# Editing an antibody Fv against a RidA family protein

The target is a RidA family protein from Pseudomonadota. The binding site is mostly helical, with adjoining loops, and mixes charged side chains with small hydrophobic patches.

Target sequence: MAAPFGPYSHAVEVPEGSRLLYISGEVGVLPDGSVPEGIEAQAEACWRNIIAILADAGMGVGDLVKITTYLVRPQDVAAAGAARAKHFGDARPGSATIIVKALVAPQWLIEIEAVAAAKA

The binder is an antibody Fv with a heavy chain (HC) and a light chain (LC).

Starting design: VH: QVQLVQSGAEVKKPGASVKVSCKASGYTFTKFYIHWVRQAPGQGLEWVGWIHPKDDSTFYAQKFRGRVTMTRDTSISTAYMELSRLRSDDTAVYYCAREFYDGKKVLDAFDPWGRGTLVTVSS VL: QAVLTQPPSVSGAPGQRVTISCTGSSSNIGGGFGVHWYQQLPGTAPKLLIYENNKRPSGVPDRFSGSKSGTSASLAITGLQAEDEADYYCQSFDLSSFSEVFGGGTQLTVL

Backbone model:
């Protein structure tokens, strides 16, 4: 099969006995409930929220095995990818980026859900 | 060599505005956020916010929202911070700084820093 | 009223080891966000000394080291030299304010 076109793996095997963390879709909403303008701030908020969720479970971004990114606007793909790469460096989870017609609130530009796995 | 060169010192009266510039060189200006940090005389460092030069997106610390505006001009690789309705406790050195790149990823550490711009607000 | 707490001052003699603490909370250091350290010599801009808890940028001597545990971080300086006399700041991201935050600074005096 062809090499990945971006910072992802074609597959990630989760070893038997791993503990799994399913991370609900995170949106670009700040802790005070406000939505910052623009894809860059919303993507940063998503990743900062996911990092905090991982840390609370005793995990880090290196434990992510699957990520699904939902974007409303096709022009935001590059900015969303840059924000992800900024936080991941060399991490390569399984990944999909999908353009959708809308997210639940009209000001939301991005939503990210994820799965993490770590040894028990 | 990556450099951030800031505009010169400013003296302002209360109620005025100031606009500080930060000219970048030695790297692709649009790839990295520019952060602004201030330091009142004899005091510690206080983060003001960031601007992403590629698309002019910004984020400001709550303390400065409504008074600070960050802009940029990509044609001359220059970022700007404007602070309005100045008061005496805005007297500080204002630094621009770039987010750090360690060769693998961009981090929220700051390197390099500009040399700072002293803004004095006195009546 | 700094979000991260540092001692106001520390001192040591040349050749000694000193440490500078940085205490945060679950919304910053304890939330998985990296700790960065800066040295500020008198009259100059801050200089990045340690990033991501324990990493040194190119050109920083290995007598500077950092560590992180729980909601706290520490900068250690061994083989203390006169030119180390400076102010030292820790920094991290704070999720509750969605902001970069600094410690109040520690003035290091070399005796």
């Amino acid at each position: 099969m062809a090499a990945p076109f971006g910072p992802y793996s074609h597959a990630v095997e989760v070893p038997e006995g791993s503990r799994l963390l399913y991370i609900s879709g995170e949106v670009g909403v700040l802790p005070d409930g406000s939505v910052p303008e623009g894809i860059e701030a919303q993507a940063e908020a998503c990743w900062r929220n996911i990092i905090a969720i991982l840390a609370d479970a005793g995990m880090g971004v290196g434990d992510l095995v699957k990520i699904t990114t939902y974007l409303v606007r096709p022009q935001d793909v590059a900015a969303a990818g840059a924000a992800r790469a900024k936080h991941f460096g060399d991490a390569r989870p399984g990944s999909a980026t999908i353009i959708v017609k809308a997210l639940v609130a009209p000001q939301w530009l991005i939503e990210i859900e994820a799965v993490a796995a770590a040894k028990a | 060599q990556v450099q951030l060169v800031q505009s010169g010192a400013e003296v302002k009266k209360p109620g005025a505005s100031v606009k500080v510039s930060c000219k970048a060189s030695g790297y692709t200006f649009t790839k990295f956020y520019i952060h602004w940090v201030r330091q009142a005389p004899g005091q510690g460092l206080e983060w003001v916010g960031w601007i992403h030069p590629k698309d002019d997106s910004t984020f400001y610390a709550q303390k400065f929202r409504g008074r600070v505006t960050m802009t940029r001009d990509t044609s001359i690789s220059t970022a700007y911070m404007e602070l309005s309705r100045l008061r005496s406790d805005d007297t500080a050195v204002y630094y621009c700084a770039r987010e750090f790149y360690d060769g693998k990823k961009v981090l929220d550490a700051f390197d390099p820093w500009g040399r700072g711009t002293l803004v004095t607000v006195s009546s | 009223q700094a979000v991260l707490t540092q001692p106001p001052s520390v001192s040591g003699a040349p050749g000694q080891r000193v440490t500078i603490s940085c205490t945060g909370s679950s919304s910053n250091i304890g939330g998985g966000f990296g700790v960065h350290w800066y040295q500020q010599l008198p009259g100059t801009a801050p200089k990045l000394l340690i990033y991501e808890n324990n990493k040194r940028p190119s050109g920083v001597p290995d007598r500077f080291s950092g560590s992180k545990s729980g909601t706290s971080a520490s900068l250690a300086i061994t083989g203390l030299q006169a030119e180390d006399e400076a102010d030292y700041y820790c920094q991290s991201f704070d999720l509750s304010s969605f902001s970069e935050v600094f410690g109040g600074g520690t003035q290091l005096t070399v005796l």

All structures and binding effects described here come from computer prediction, not from experiments. Binder residues carry an HC or LC label and are numbered sequentially along each chain, without an antibody numbering scheme.

At the start, target R48 is surrounded by LC F33, F93, L95 and F98 and forms salt bridges with HC D108 and LC E100. HC E99 pairs with target K86, HC K104 pairs with target D90, and CDR-H2 faces target E40. This design is the first running best.

## Step 1: HC K105D and LC G31W

With HC K105D and LC G31W, the Fv is predicted to bind worse. In the starting design, HC K105 rests against target G89, while LC G31 grazes target I51, A52 and A55. The variant cannot be placed reliably. A new acid near target D90 or a bulky ring beside the helix could be responsible, and neither edit is kept.

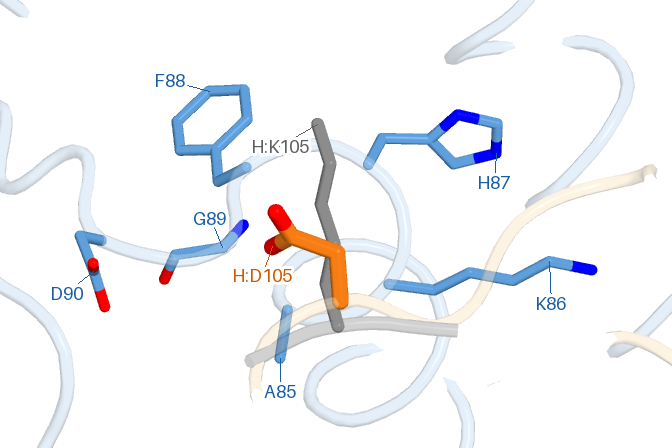
HC K105D near target K86, G89 and D90, overlaid on the earlier pose, with the old side chain gray, the new one orange and target residues blue. Each close-up shows one of several predicted models, with close polar atoms joined by dashes; a bond that most other predictions lack is treated as absent in the text.

## Step 2: LC L95D

LC L95D is also predicted to bind worse. The CDR-L3 leucine lies against target R48, whereas the aspartate variant has no dependable placement. An acid might seem a natural partner for arginine, but this position probably benefits more from nonpolar contact. The starting design stays.

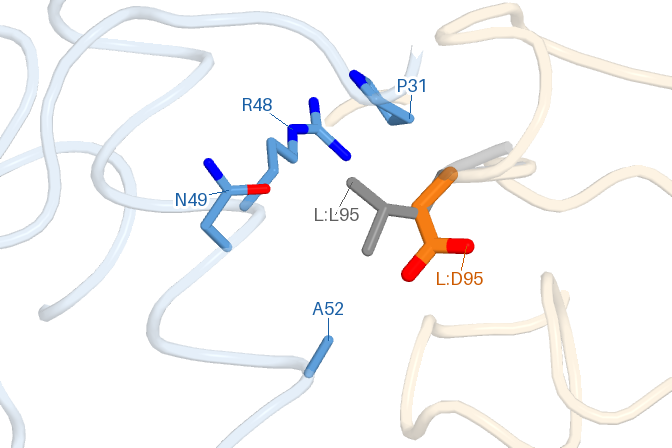
LC L95D overlaid on the earlier pose, beside target P31 and R48.

## Step 3: HC K105R

HC K105R is predicted to bind better and becomes the running best. Where lysine meets target G89, arginine also reaches target A85, K86 and F88 and hydrogen-bonds to the K86 backbone. The charge at this CDR-H3 position is unchanged, so the gain likely comes from the broad guanidinium group and its extra hydrogen-bond donors.

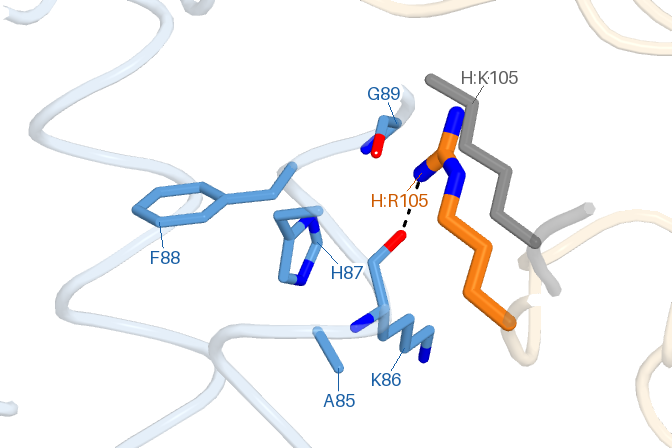
HC K105R with target A85, K86, F88 and G89.

## Step 4: HC R105D and LC F98Y

Combining HC R105D with LC F98Y gives a design predicted to bind far worse, and both are dropped. One edit removes the arginine that bonds to the target backbone. The other adds a hydroxyl to a ring seated among target L30, E44, A45 and R48. The new arrangement is too uncertain to show how much each contributes.

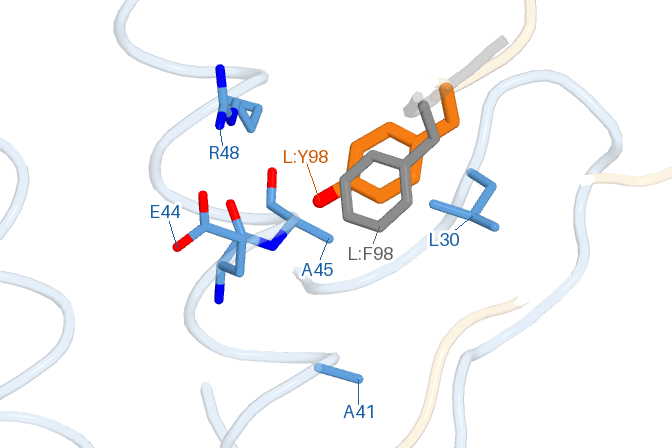
LC F98Y among target L30, E44, A45 and R48.

## Step 5: HC D55Y

After HC D55Y, the Fv is predicted to bind better, and the edit is carried forward. The aspartate holds a negative charge close to target E40. Tyrosine instead lies against target E40 and A79, and HC S57 gains a hydrogen bond to E40. Relief of charge repulsion is a plausible reason, perhaps helped by the added contact.

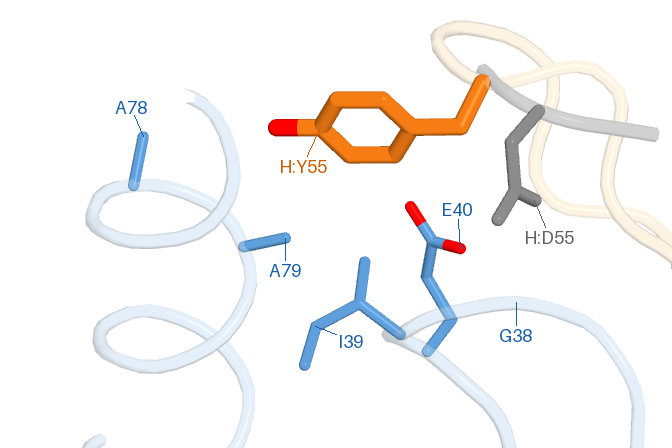
HC D55Y beside target E40 and A79.

## Step 6: HC V106E

HC V106E leaves predicted binding about the same. Valine and glutamate each only brush target K86, and no salt bridge appears. Opposite charges need suitable geometry as well as proximity to pair. The running best keeps its valine.

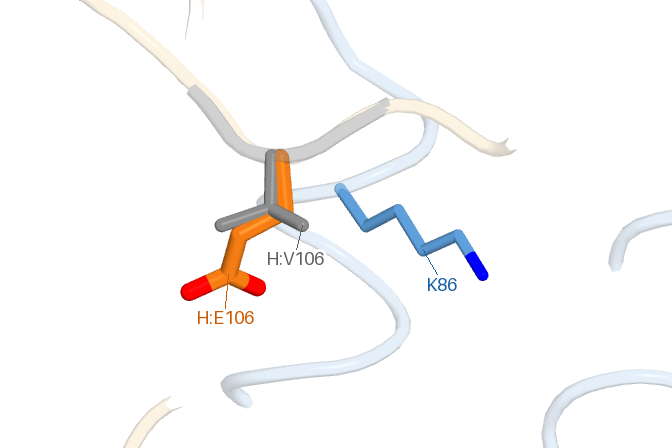
HC V106E next to target K86.

## Step 7: HC E99S

The HC E99S variant is predicted to bind far worse and is set aside. This CDR-H3 glutamate forms a salt bridge with target K86, which a short, neutral serine cannot reproduce. Without it the Fv has no well-defined placement, suggesting that the pair anchors the interface.

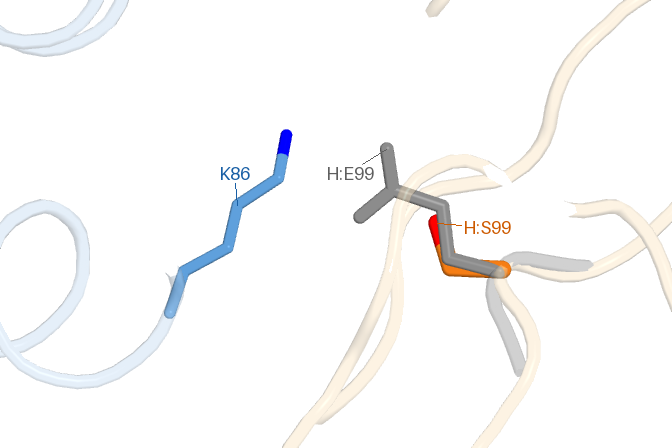
HC E99S and target K86.

## Step 8: LC G32W

LC G32W is predicted to bind far worse. The CDR-L1 glycine skims target I51 and A55, and the tryptophan variant cannot be positioned with confidence. There may be too little room beside the helix, or the loop may need glycine's flexibility. Glycine remains.

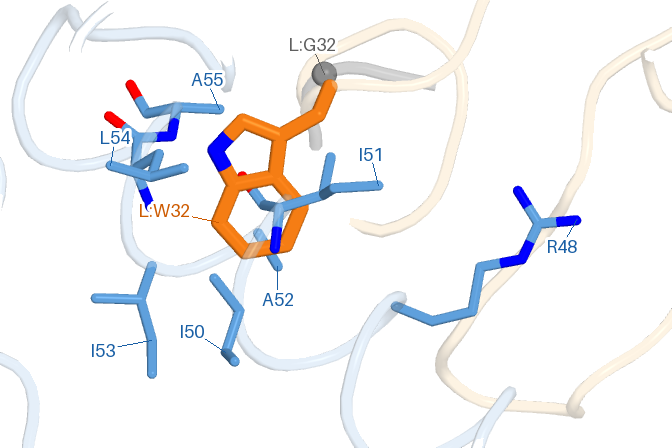
LC G32W overlaid on the earlier pose, near target I51, A52 and A55.

## Step 9: LC F33L and LC F93Y

Together, LC F33L and LC F93Y yield an Fv predicted to bind far worse, so neither is retained. Both phenylalanines contact target R48, and LC F33 also meets target I51. The variant offers no trustworthy contacts to compare. Disturbing the aromatic surroundings of the arginine is a likely cause, though either edit could dominate.

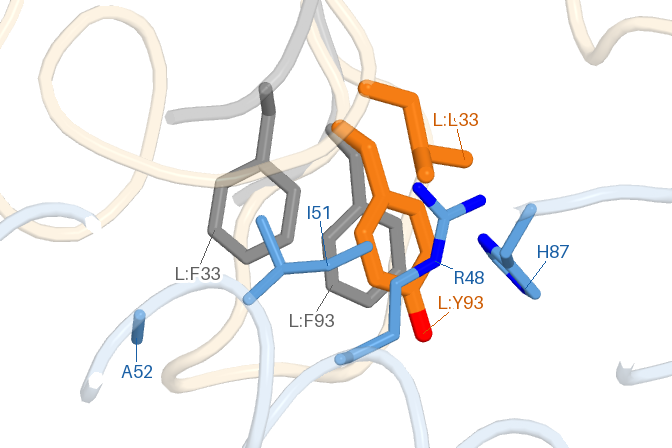
LC F33L and LC F93Y overlaid on the earlier pose, around target R48 and I51.

## Step 10: HC Y55K and LC S96L

With HC Y55K and LC S96L, predicted binding is essentially unchanged, and the running best stands. Lysine gives up tyrosine's contacts with target E40 and A79 and finds no lasting partner. Leucine, like serine, only grazes target P31, while HC F59 gains contact with target P36. Unless these changes offset each other, losing the acid at HC 55 may matter more than having a ring there.

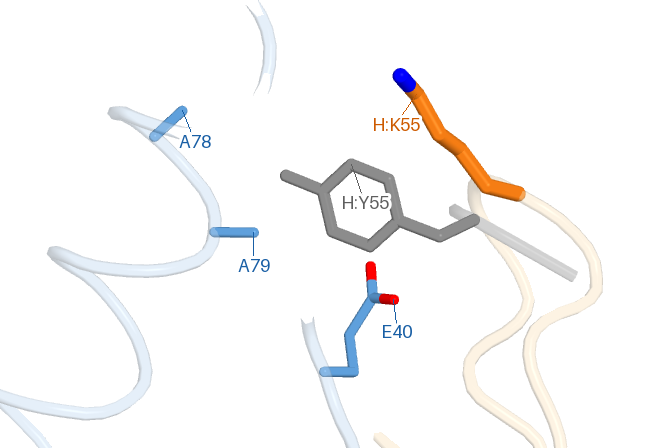
HC Y55K near target E40 and A79.

## Step 11: LC L95Y

LC L95Y is predicted to bind worse, so leucine stays. Tyrosine preserves the contacts with target P31 and R48, reaches target A52 and hydrogen-bonds to target N49. Meanwhile LC F98 gains target P31 but loses target E44. The larger ring may unsettle its neighbor, although the contacts do not clearly explain the result.

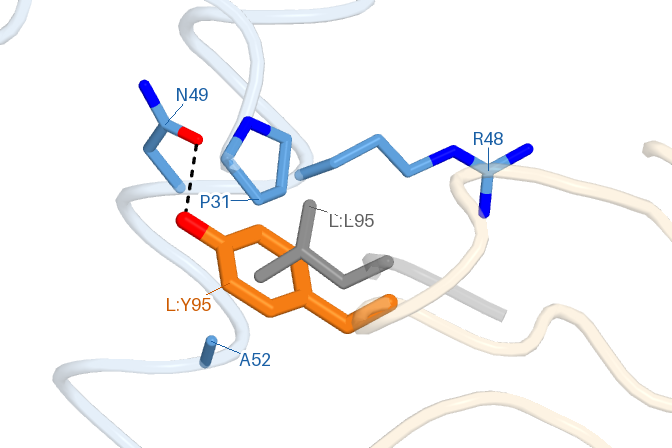
LC L95Y with target P31, R48, N49 and A52.

## Step 12: HC H52S and LC G31A

The design carrying HC H52S and LC G31A is predicted to bind better and becomes the running best. Histidine makes only glancing contact with target E40, whereas serine hydrogen-bonds to it. Alanine settles against target A52, which glycine merely skims. HC Y33 also gains contact with target E40, and HC F59 with target P36. Both small side chains appear to suit a close fit, but their contributions cannot be separated.

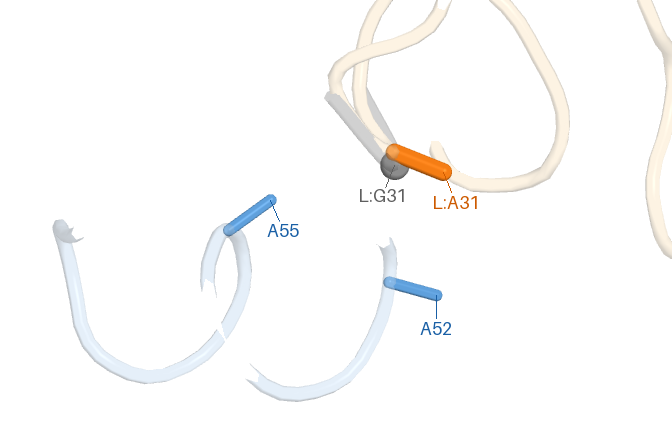
LC G31A beside target A52 and A55.

## Step 13: LC F98Y

On its own, LC F98Y is predicted to bind far worse and is not adopted. The ring keeps target L30, A45 and R48, trades E44 for P31, and hydrogen-bonds to the A45 backbone. HC V106 also gains contact with target K86. Accommodating the hydroxyl may cost more than the new bond returns, and the same edit may have contributed in step 4.

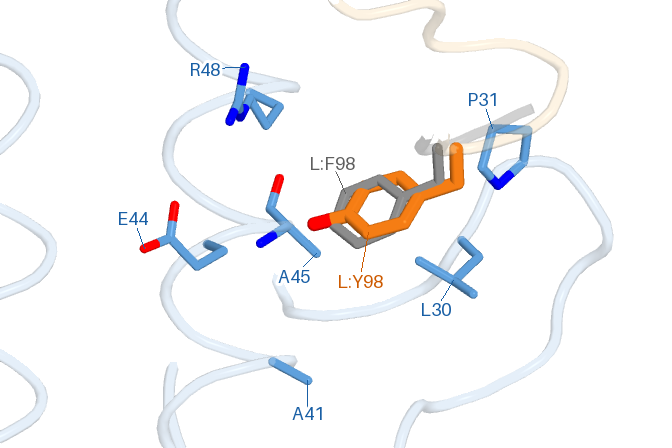
LC F98Y with target L30, P31, E44, A45 and R48.

## Step 14: HC Y55F and LC A31D

Pairing HC Y55F with LC A31D produces a variant predicted to bind far worse, and both are discarded. Phenylalanine still meets target E40 and A79, and aspartate still meets target A52. HC W50 gains contact with target E40, but HC R105 loses its hydrogen bond to the target K86 backbone. A charge against a nonpolar patch is a plausible cause, though the missing tyrosine hydroxyl could also matter.

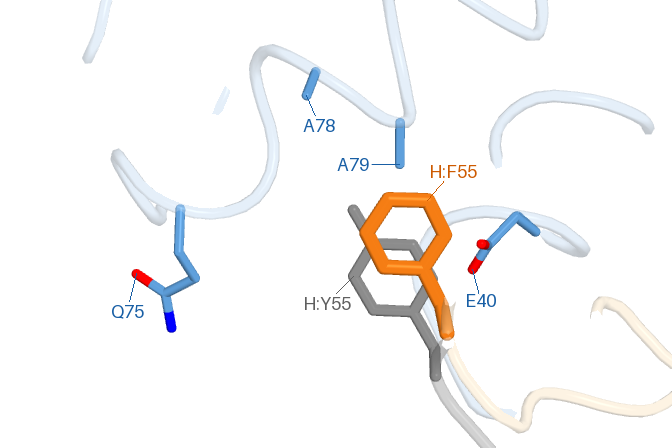
HC Y55F near target E40, A78 and A79.

## Step 15: HC S52T and HC D108A

With HC S52T and HC D108A, the Fv is predicted to bind worse, leaving the running best in place. Threonine touches target E40 without serine's hydrogen bond, and alanine gives up the salt bridge to target R48. HC W50 gains target E40 as HC F59 loses target P36. Either lost polar interaction could account for the decline.

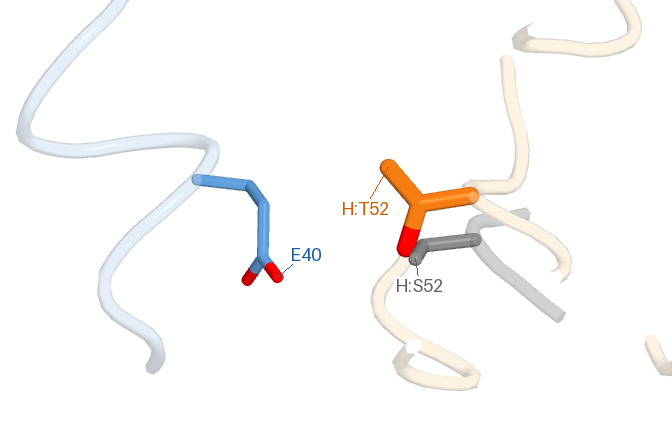
HC S52T beside target E40.

## Step 16: LC F33D

LC F33D is predicted to bind worse and is not kept. Aspartate stays against target R48 and forms a salt bridge with it, but phenylalanine's contact with target I51 disappears. The arginine already has acidic partners, so another is probably worth less than the ring's nonpolar surface.

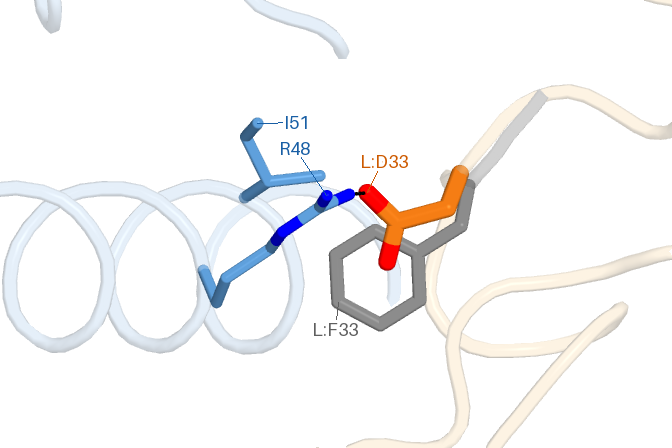
LC F33D with target R48 and I51.

## The overall best design

The best design comes from step 12 and carries HC H52S, HC D55Y, HC K105R and LC G31A. It is predicted to bind far better than the start, with moderate confidence in the modelled interface.

Final design: VH: QVQLVQSGAEVKKPGASVKVSCKASGYTFTKFYIHWVRQAPGQGLEWVGWISPKYDSTFYAQKFRGRVTMTRDTSISTAYMELSRLRSDDTAVYYCAREFYDGKRVLDAFDPWGRGTLVTVSS VL: QAVLTQPPSVSGAPGQRVTISCTGSSSNIGAGFGVHWYQQLPGTAPKLLIYENNKRPSGVPDRFSGSKSGTSASLAITGLQAEDEADYYCQSFDLSSFSEVFGGGTQLTVL

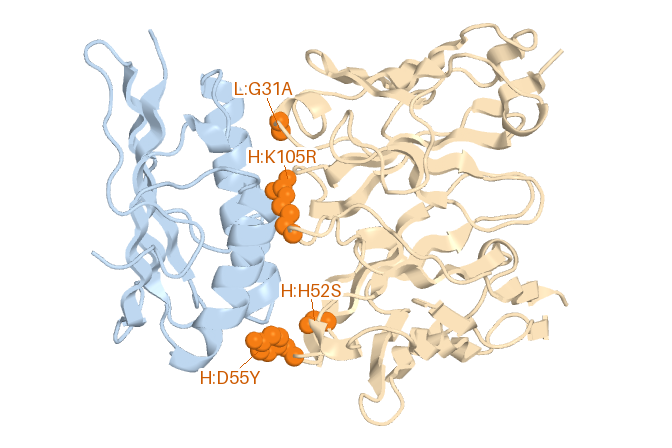
The whole final complex, with the target pale blue, the binder pale orange and side chains that differ from the start as orange spheres.

## What this target wants from a binder

Around target R48, the predictions favor phenylalanines at LC 33, 93 and 98 and leucine at LC 95, with HC D108 and LC E100 supplying negative charge. At target K86 they favor an acid at HC 99. Arginine at HC 105 bonds to the backbone of target K86 and H87 in the final model, and HC K104, never varied, pairs with target D90.

Near target E40, the favored design offers neutral hydrogen-bond donors at HC 52 and 57 and tyrosine in place of an acid at HC 55. Along target I51, A52 and A55, it presents small residues, LC A31 and G32.

The predictions argue against bulk at LC 32, aspartate at LC 33 or 95, and tyrosine at LC 95 or 98. Paired edits also caution, less directly, against an acid at HC 105 and a bulky or acidic residue at LC 31. Around target R48 especially, they favor preserving the nonpolar fit over adding a hydrogen bond or salt bridge.